Biochemist: Which surface does this minibinder cover on its target, a RusA family crossover junction endodeoxyribonuclease from Clostridium botulinum?

The target sequence: MKLEINGQELTHWETGKLIKRLPGMNDIVKESKKGRGCYQPYSKMKQYYQTIIYSKAVKLPGFNKVNITIDWYEPNAKRDIDNITAGSKFILDALVKASIIQDDSQKFVKALYHNIHIDKKNPRIEVTLKE

The starting binder: QKKNLSEFSDRIFEVLDAAFEKGSIKKKALKLLKKNIKKALKKYEKTEDEDDRDSLFVAGVFRAWIDATKRGGIDDEEAEAFQEAILEILEQLL

A model of the two together, with the target as the first chain:
Amino acid sequence: MKLEINGQELTHWETGKLIKRLPGMNDIVKESKKGRGCYQPYSKMKQYYQTIIYSKAVKLPGFNKVNITIDWYEPNAKRDIDNITAGSKFILDALVKASIIQDDSQKFVKALYHNIHIDKKNPRIEVTLKE
Amino acid sequence: QKKNLSEFSDRIFEVLDAAFEKGSIKKKALKLLKKNIKKALKKYEKTEDEDDRDSLFVAGVFRAWIDATKRGGIDDEEAEAFQEAILEILEQLL
């Protein structure tokens, strides 16, 4: 089963500008160090992307035990692989919230594979779940 | 496939009104949220089709929420409740 998140659906969580990718580790660290009262930027960033991914994932069937492959089609080559793949946090959390997997522990997720591609014309994220 | 997004926005407004009645959201923040959610609905109605249209609407609603929390007048605990309300409504409409 396959979930596709198109780059056209990936806008900046504060500004709405098209960014065509998920936040990475550098974004997560930067926003985690900010906050004022009810405005906690990392918490809002997390909710934003989890809900976008949830709206796509809710159409999938549930799985008991899976291997997950994430194919990252980046718009350019600027981000390092560890920065990119930190974005899997939003994907896994959304899959759990949508009850596609029970949780992301080793009991239910056997493996998590990452493949990085560059596709300037059609940036996107493809998530494949296989039992 | 057309979604009944006026029902979606009405149910979101019910959640926001309940938060206002218990004092968790201030009047100015409530008005701003409702205004910007209505804007997101109008944009959805004008957007050409694609699966992207639904997710872009949800994104617009969340950006309105994020902007309102940044400006103040919303208790911190409402962020999780708002997300959960959106998720429940999405499950019922999809």

Structural biologist: Its third and fourth helices cover the target's helical face from about K44 to V58, along with flanking stretches around N6 to G16 and C38 to Y39. Every structure, and every gain, loss or tie we discuss, is estimated by computation rather than measured. Each trial makes swaps in the parent, the best binder so far.

Biochemist: What happens with I66L in helix 3 and L87K in helix 4?

Structural biologist: That variant is predicted to bind much more weakly. I66 rests against the target's W13, K44 and Y48, and L87 against its T51, Y54 and K97. The variant cannot be placed reliably. Lysine beside K97 could be repelled, and leucine's different branching could fit poorly, but neither swap is isolated.

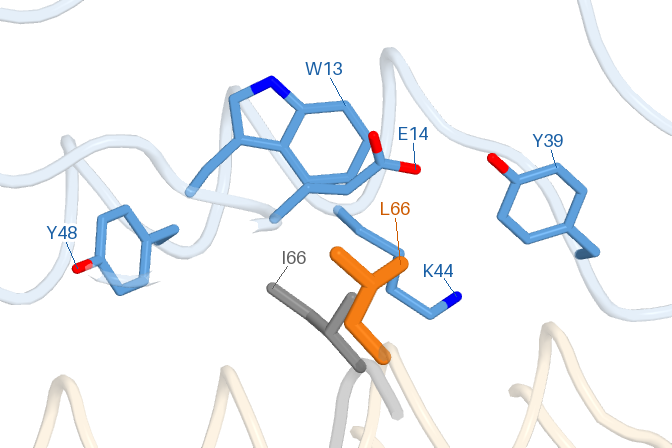
I66L near target W13, K44 and Y48, with the old side chain gray, the new one orange and target residues blue. Only one of the repeated predictions is pictured each time, with dashes for its possible hydrogen bonds; only those that persist from model to model count as bonds in the text.

Biochemist: And A59E with R63Q, both in helix 3?

Structural biologist: Far weaker binding is predicted, with no dependable pose. A59 sits against the target's Y48 and I52, probably an awkward place for a larger, charged group. R63 hydrogen-bonds to target T11 and Y48, which the shorter glutamine may not reach.

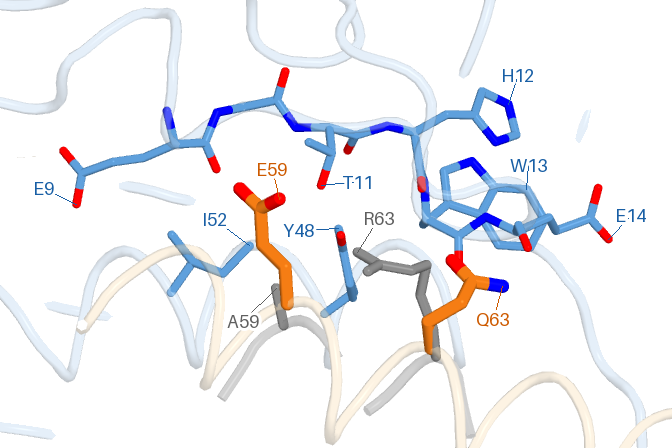
R63Q and A59E laid onto the parent's pose, near target T11, Y48 and I52.

Biochemist: How about L56E and R63K, on the same helix?

Structural biologist: Again the prediction is much weaker binding, and the pose is uncertain. L56 only grazes the target's Q8 and E9, but glutamate there could bring acid next to acid. Lysine keeps arginine's charge with fewer hydrogen-bonding options. Either might matter.

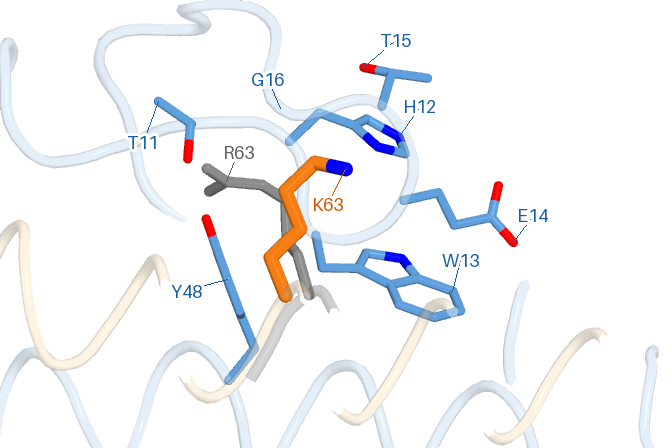
R63K beside target T11, W13, E14 and Y48.

Biochemist: What of F62H in helix 3, with D75S in the following loop?

Structural biologist: The pair is predicted to bind far more weakly, with no trustworthy placement. F62 lies against the target's Q47, Y48 and T51, while D75 has no lasting contact. I suspect the smaller, more polar histidine covers that patch badly, though the swaps are not separated.

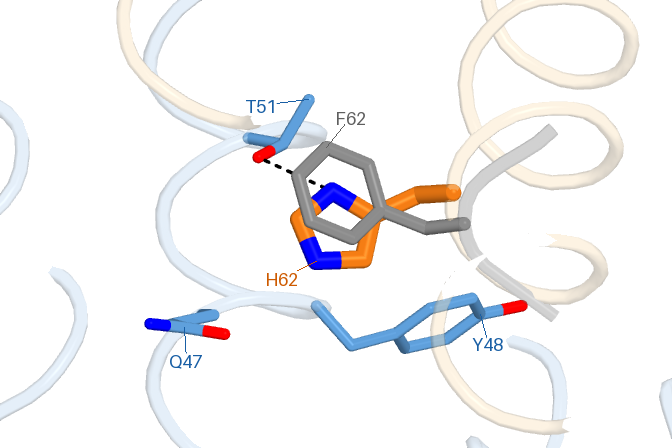
F62H among target Q47, Y48 and T51.

Biochemist: Next, I74A in that loop and D76E in helix 4?

Structural biologist: This one is predicted to bind more tightly and becomes the parent. Position 74 just brushes the target's C38 either way. D76 hydrogen-bonds to the C38 backbone, whereas E76 bonds to target S43, and binder R63 shifts toward the target's E14 backbone. Glutamate's longer reach may help, but the credit belongs to the pair.

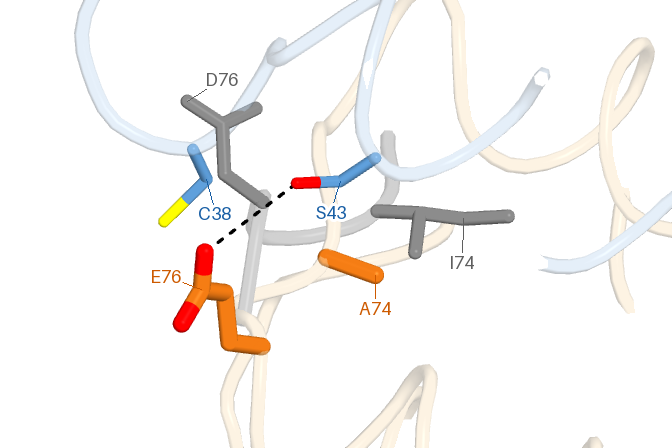
D76E and I74A near target C38 and S43, with the earlier binder laid onto the variant's pose.

Biochemist: What does K70N do alone, in helix 3?

Structural biologist: It is predicted to weaken binding. K70 lies against the target's E14; asparagine instead touches target Y39 and hydrogen-bonds to K44. That bond apparently fails to make up for losing a long, positive side chain near an acid.

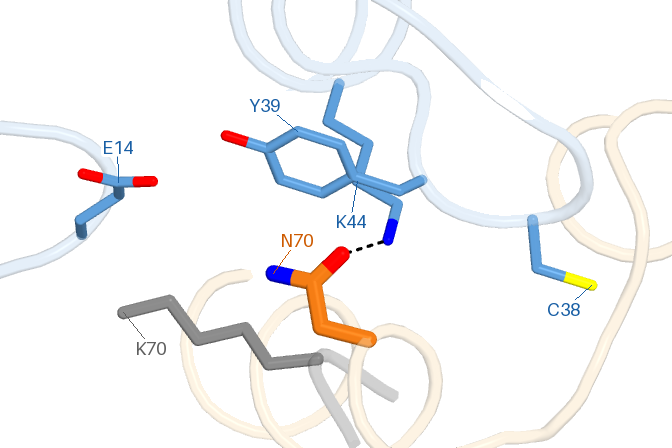
K70N with target E14, Y39 and K44.

Biochemist: And E76Y?

Structural biologist: Predicted binding is much weaker. Tyrosine leans against the target's S43 without the hydrogen bond glutamate makes. A bulky, neutral ring seems a poor substitute for a carboxylate on this polar surface.

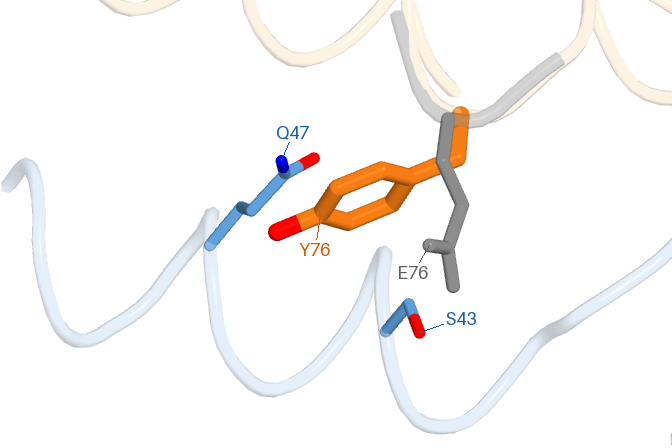
E76Y beside target S43 and Q47.

Biochemist: What about R63N together with I66W?

Structural biologist: They are predicted to bind much more weakly, and no reliable pose emerges. R63 hydrogen-bonds to the target's backbone at E14 and T15, and I66 touches its W13. Asparagine may be too short, tryptophan too bulky, or both.

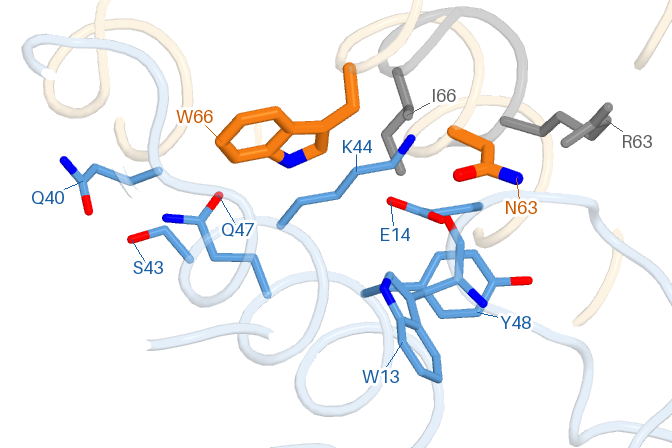
R63N and I66W near target W13, E14, K44 and Y48.

Biochemist: How does A79S fare, in helix 4?

Structural biologist: It is predicted to bind more tightly, so it is carried forward. The backbone of A79 hydrogen-bonds to the target's Q47, while serine only skims target K44 and Q47. A small hydroxyl could suit those polar neighbours, but these contacts do not explain the gain.

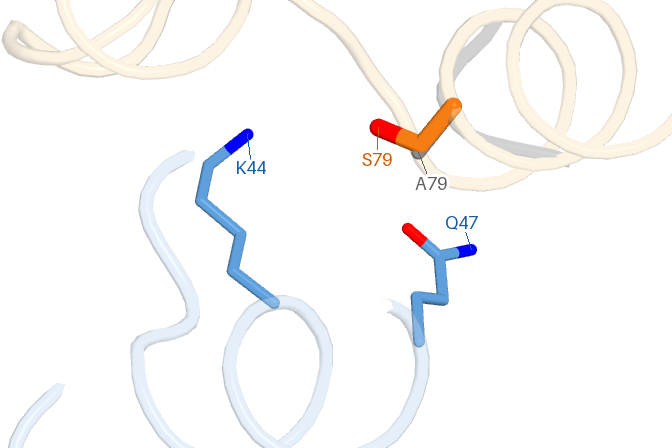
A79S next to target K44 and Q47.

Biochemist: Then A74L with L87M?

Structural biologist: Predicted binding is about unchanged, and the parent stays. Position 74 still only grazes the target's C38. Methionine keeps leucine's contacts with target Y54 and K97, though not T51, so another hydrophobic side chain appears acceptable there.

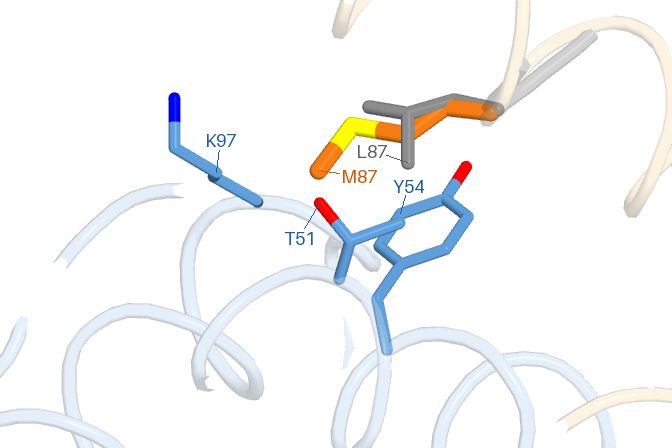
L87M with target T51, Y54 and K97.

Biochemist: And L87M paired with D52R in helix 3?

Structural biologist: Tighter binding is predicted, and both swaps enter the parent. D52 puts an acid against the target's E9; arginine keeps that contact and hydrogen-bonds to target N6. M87 touches target T51, Y54 and K97, and binder Q83 gains hydrogen bonds to target Q50 and the Q47 backbone. The previous tie points toward D52R, perhaps through relieved repulsion, without proving it.

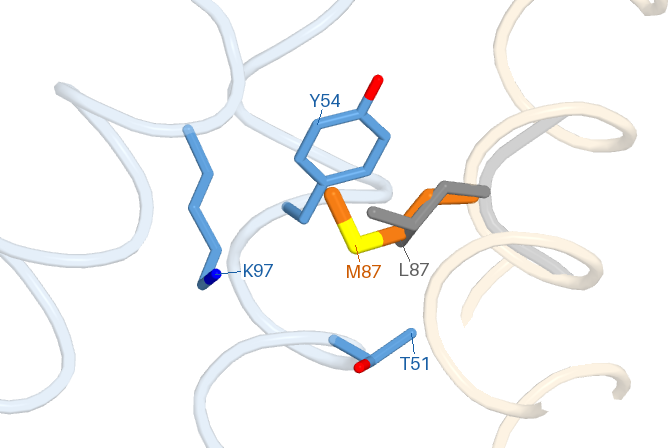
L87M against target T51, Y54 and K97.

Biochemist: What if that arginine changes, as R52M?

Structural biologist: The predicted binding holds about level, so arginine stays. Methionine loses the hydrogen bond but lies along the target's N6, Q8 and E9. Positive charge thus seems dispensable; a long side chain that is not acidic may suffice.

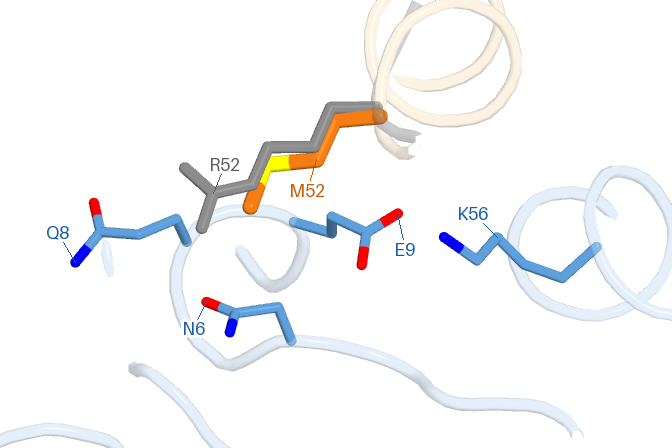
R52M near target N6, Q8 and E9.

Biochemist: What about G72S and L94N, both outside the helices?

Structural biologist: Little change in binding is predicted, and neither is kept. Position 72 makes no persistent contact before or after. At the binder's tip, asparagine touches the target's V58 and K59 as leucine does, suggesting a tolerant edge.

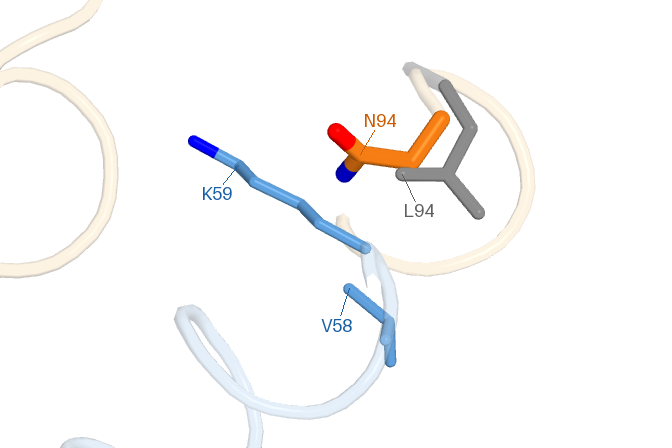
L94N beside target V58 and K59.

Biochemist: And R63K with K70R?

Structural biologist: That is predicted to bind about as well as the parent, which stands. K63 loses the bonds to the target's backbone but rests against its T15 and G16. R70 only brushes target E14, which K70 touches more firmly, and Y39. Both positions stay long and positive. This casts suspicion on L56E in the earlier pairing, although the parent differs now.

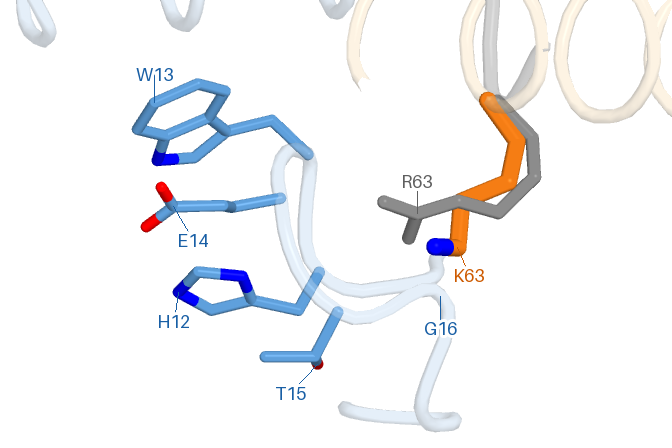
R63K along target E14, T15 and G16.

Biochemist: How do E76H and Q83N do in helix 4?

Structural biologist: The variant is predicted to bind far more weakly. E76 hydrogen-bonds to the target's S43 and Q47, whereas histidine merely touches its C38 and Q40. Q83 bonds to target Q50, T51 and the Q47 backbone; the shorter asparagine only rests against Q47. Both polar anchors go together, so I cannot divide the blame.

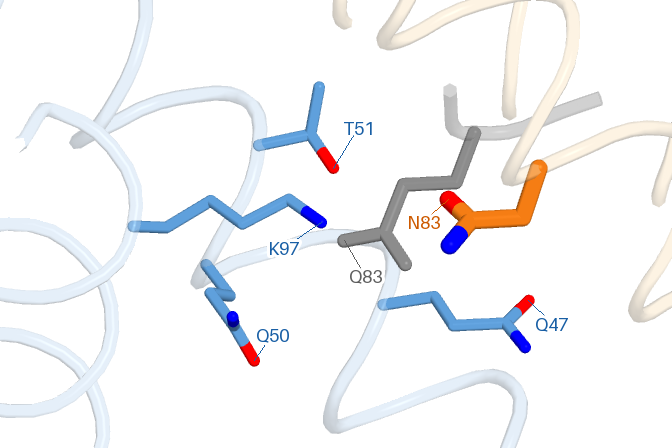
Q83N near target Q47, Q50 and T51.

Biochemist: Further along that helix, L90I and E91K?

Structural biologist: Binding is predicted to tighten, making this the parent. Isoleucine meets the target's Y54 and S55 as leucine does, and position 91 only skims Y54 with either charge. Elsewhere, binder D51 gains a salt bridge to target K59 while binder D54 loses one. The local contacts offer no clear explanation.

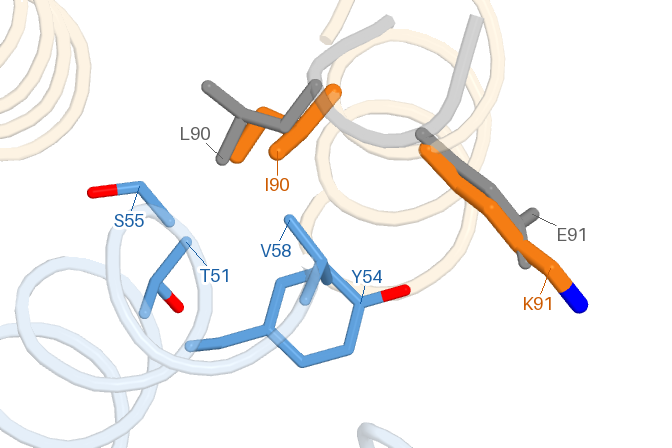
L90I and E91K near target Y54, S55 and V58.

Biochemist: What does D75P do in the loop?

Structural biologist: It leaves predicted binding much the same and is not kept. Aspartate grazes the target's C38, and proline has no stable contact. That tolerance adds to my suspicion of F62H in the earlier pair with D75S.

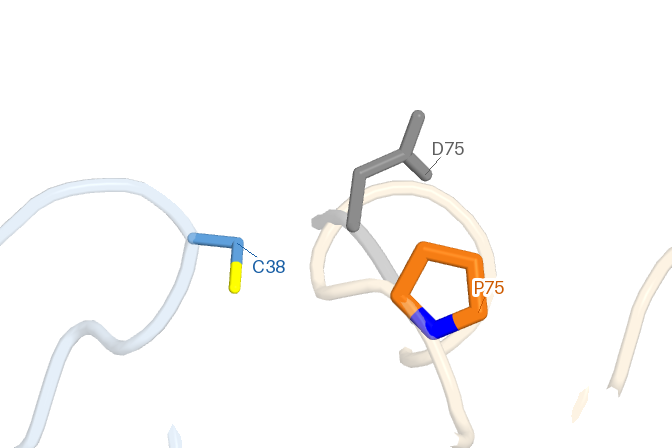
D75P near target C38.

Biochemist: And D51E with S55T, in helix 3?

Structural biologist: The prediction is roughly a tie, so the parent remains. The salt bridge from position 51 moves from the target's K59 to its K56. Threonine touches target E9 where serine hydrogen-bonds to it. These conservative swaps seem to trade comparable interactions.

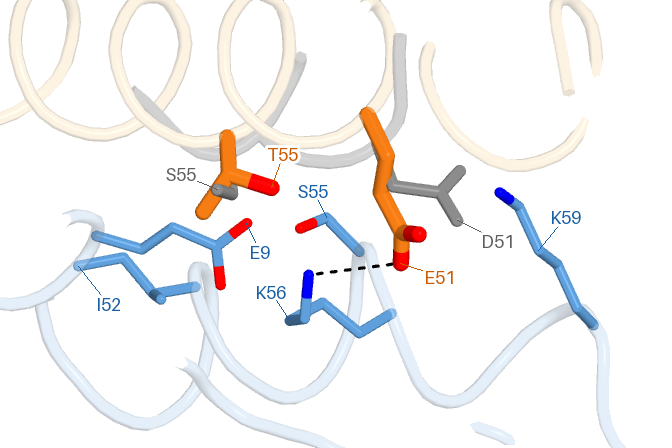
S55T and D51E with target E9, K56 and K59.

Biochemist: What about S6L in helix 1 and E84D in helix 4?

Structural biologist: No appreciable change in binding is predicted, and neither is adopted. Both positions lack sustained target contact before and after, which fits that result.

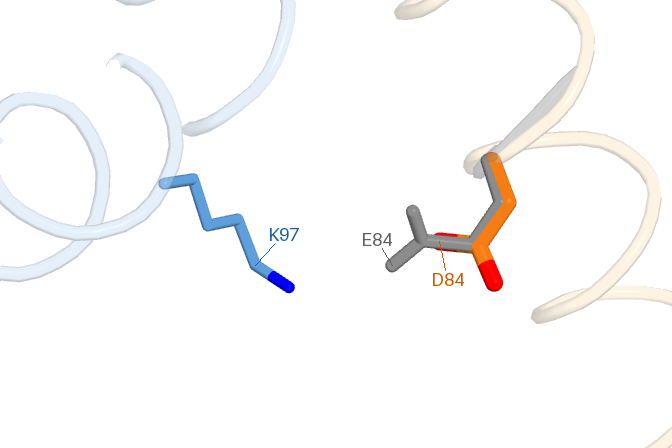
E84D with target K97.

Biochemist: Which design comes out best overall?

Structural biologist: The one carrying D52R, I74A, D76E, A79S, L87M, L90I and E91K. It is predicted to bind much more tightly than the start, with a confidently modelled interface.

Its sequence: QKKNLSEFSDRIFEVLDAAFEKGSIKKKALKLLKKNIKKALKKYEKTEDEDRRDSLFVAGVFRAWIDATKRGGADEEESEAFQEAIMEIIKQLL

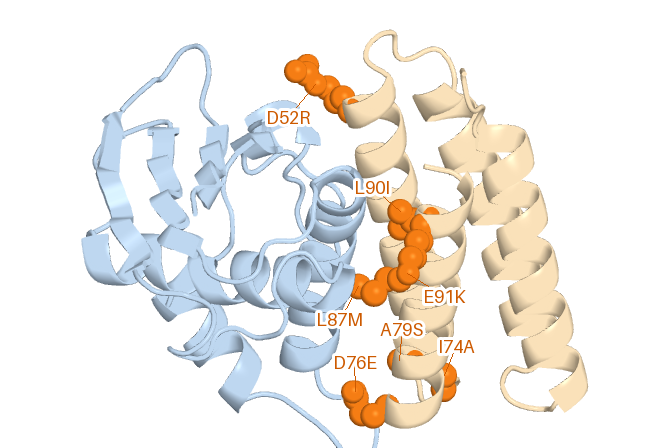
The whole final complex, with the target pale blue, the binder pale orange and side chains that differ from the start as orange spheres.

Biochemist: So what does this target want from a binder?

Structural biologist: The predictions favor a hydrophobic centre: small A59, aromatic F62 and aliphatic I66 over the target's K44 to I52 stretch, with leucine or methionine at 87 and I90 against its Y54. That rests on contacts and paired swaps.

Around it, they favor polar side chains of the right reach. In the final model, binder E76 hydrogen-bonds to target S43 and forms a salt bridge with K44, S79 bonds to K44, and Q83 bonds to Q50 and T51. Binder positions 63 and 70 suit long, positive residues near the target's E14 loop, and 52 suits arginine or methionine beside its E9. Binder positions 72, 75 and 94 look forgiving.

They argue against tyrosine at 76 and asparagine at 70. Less certainly, because those swaps come in pairs, avoid acids facing the target's E9, charge at 59 or 87, histidine at 62 or 76, reshaping 66, and shortening 63 or 83.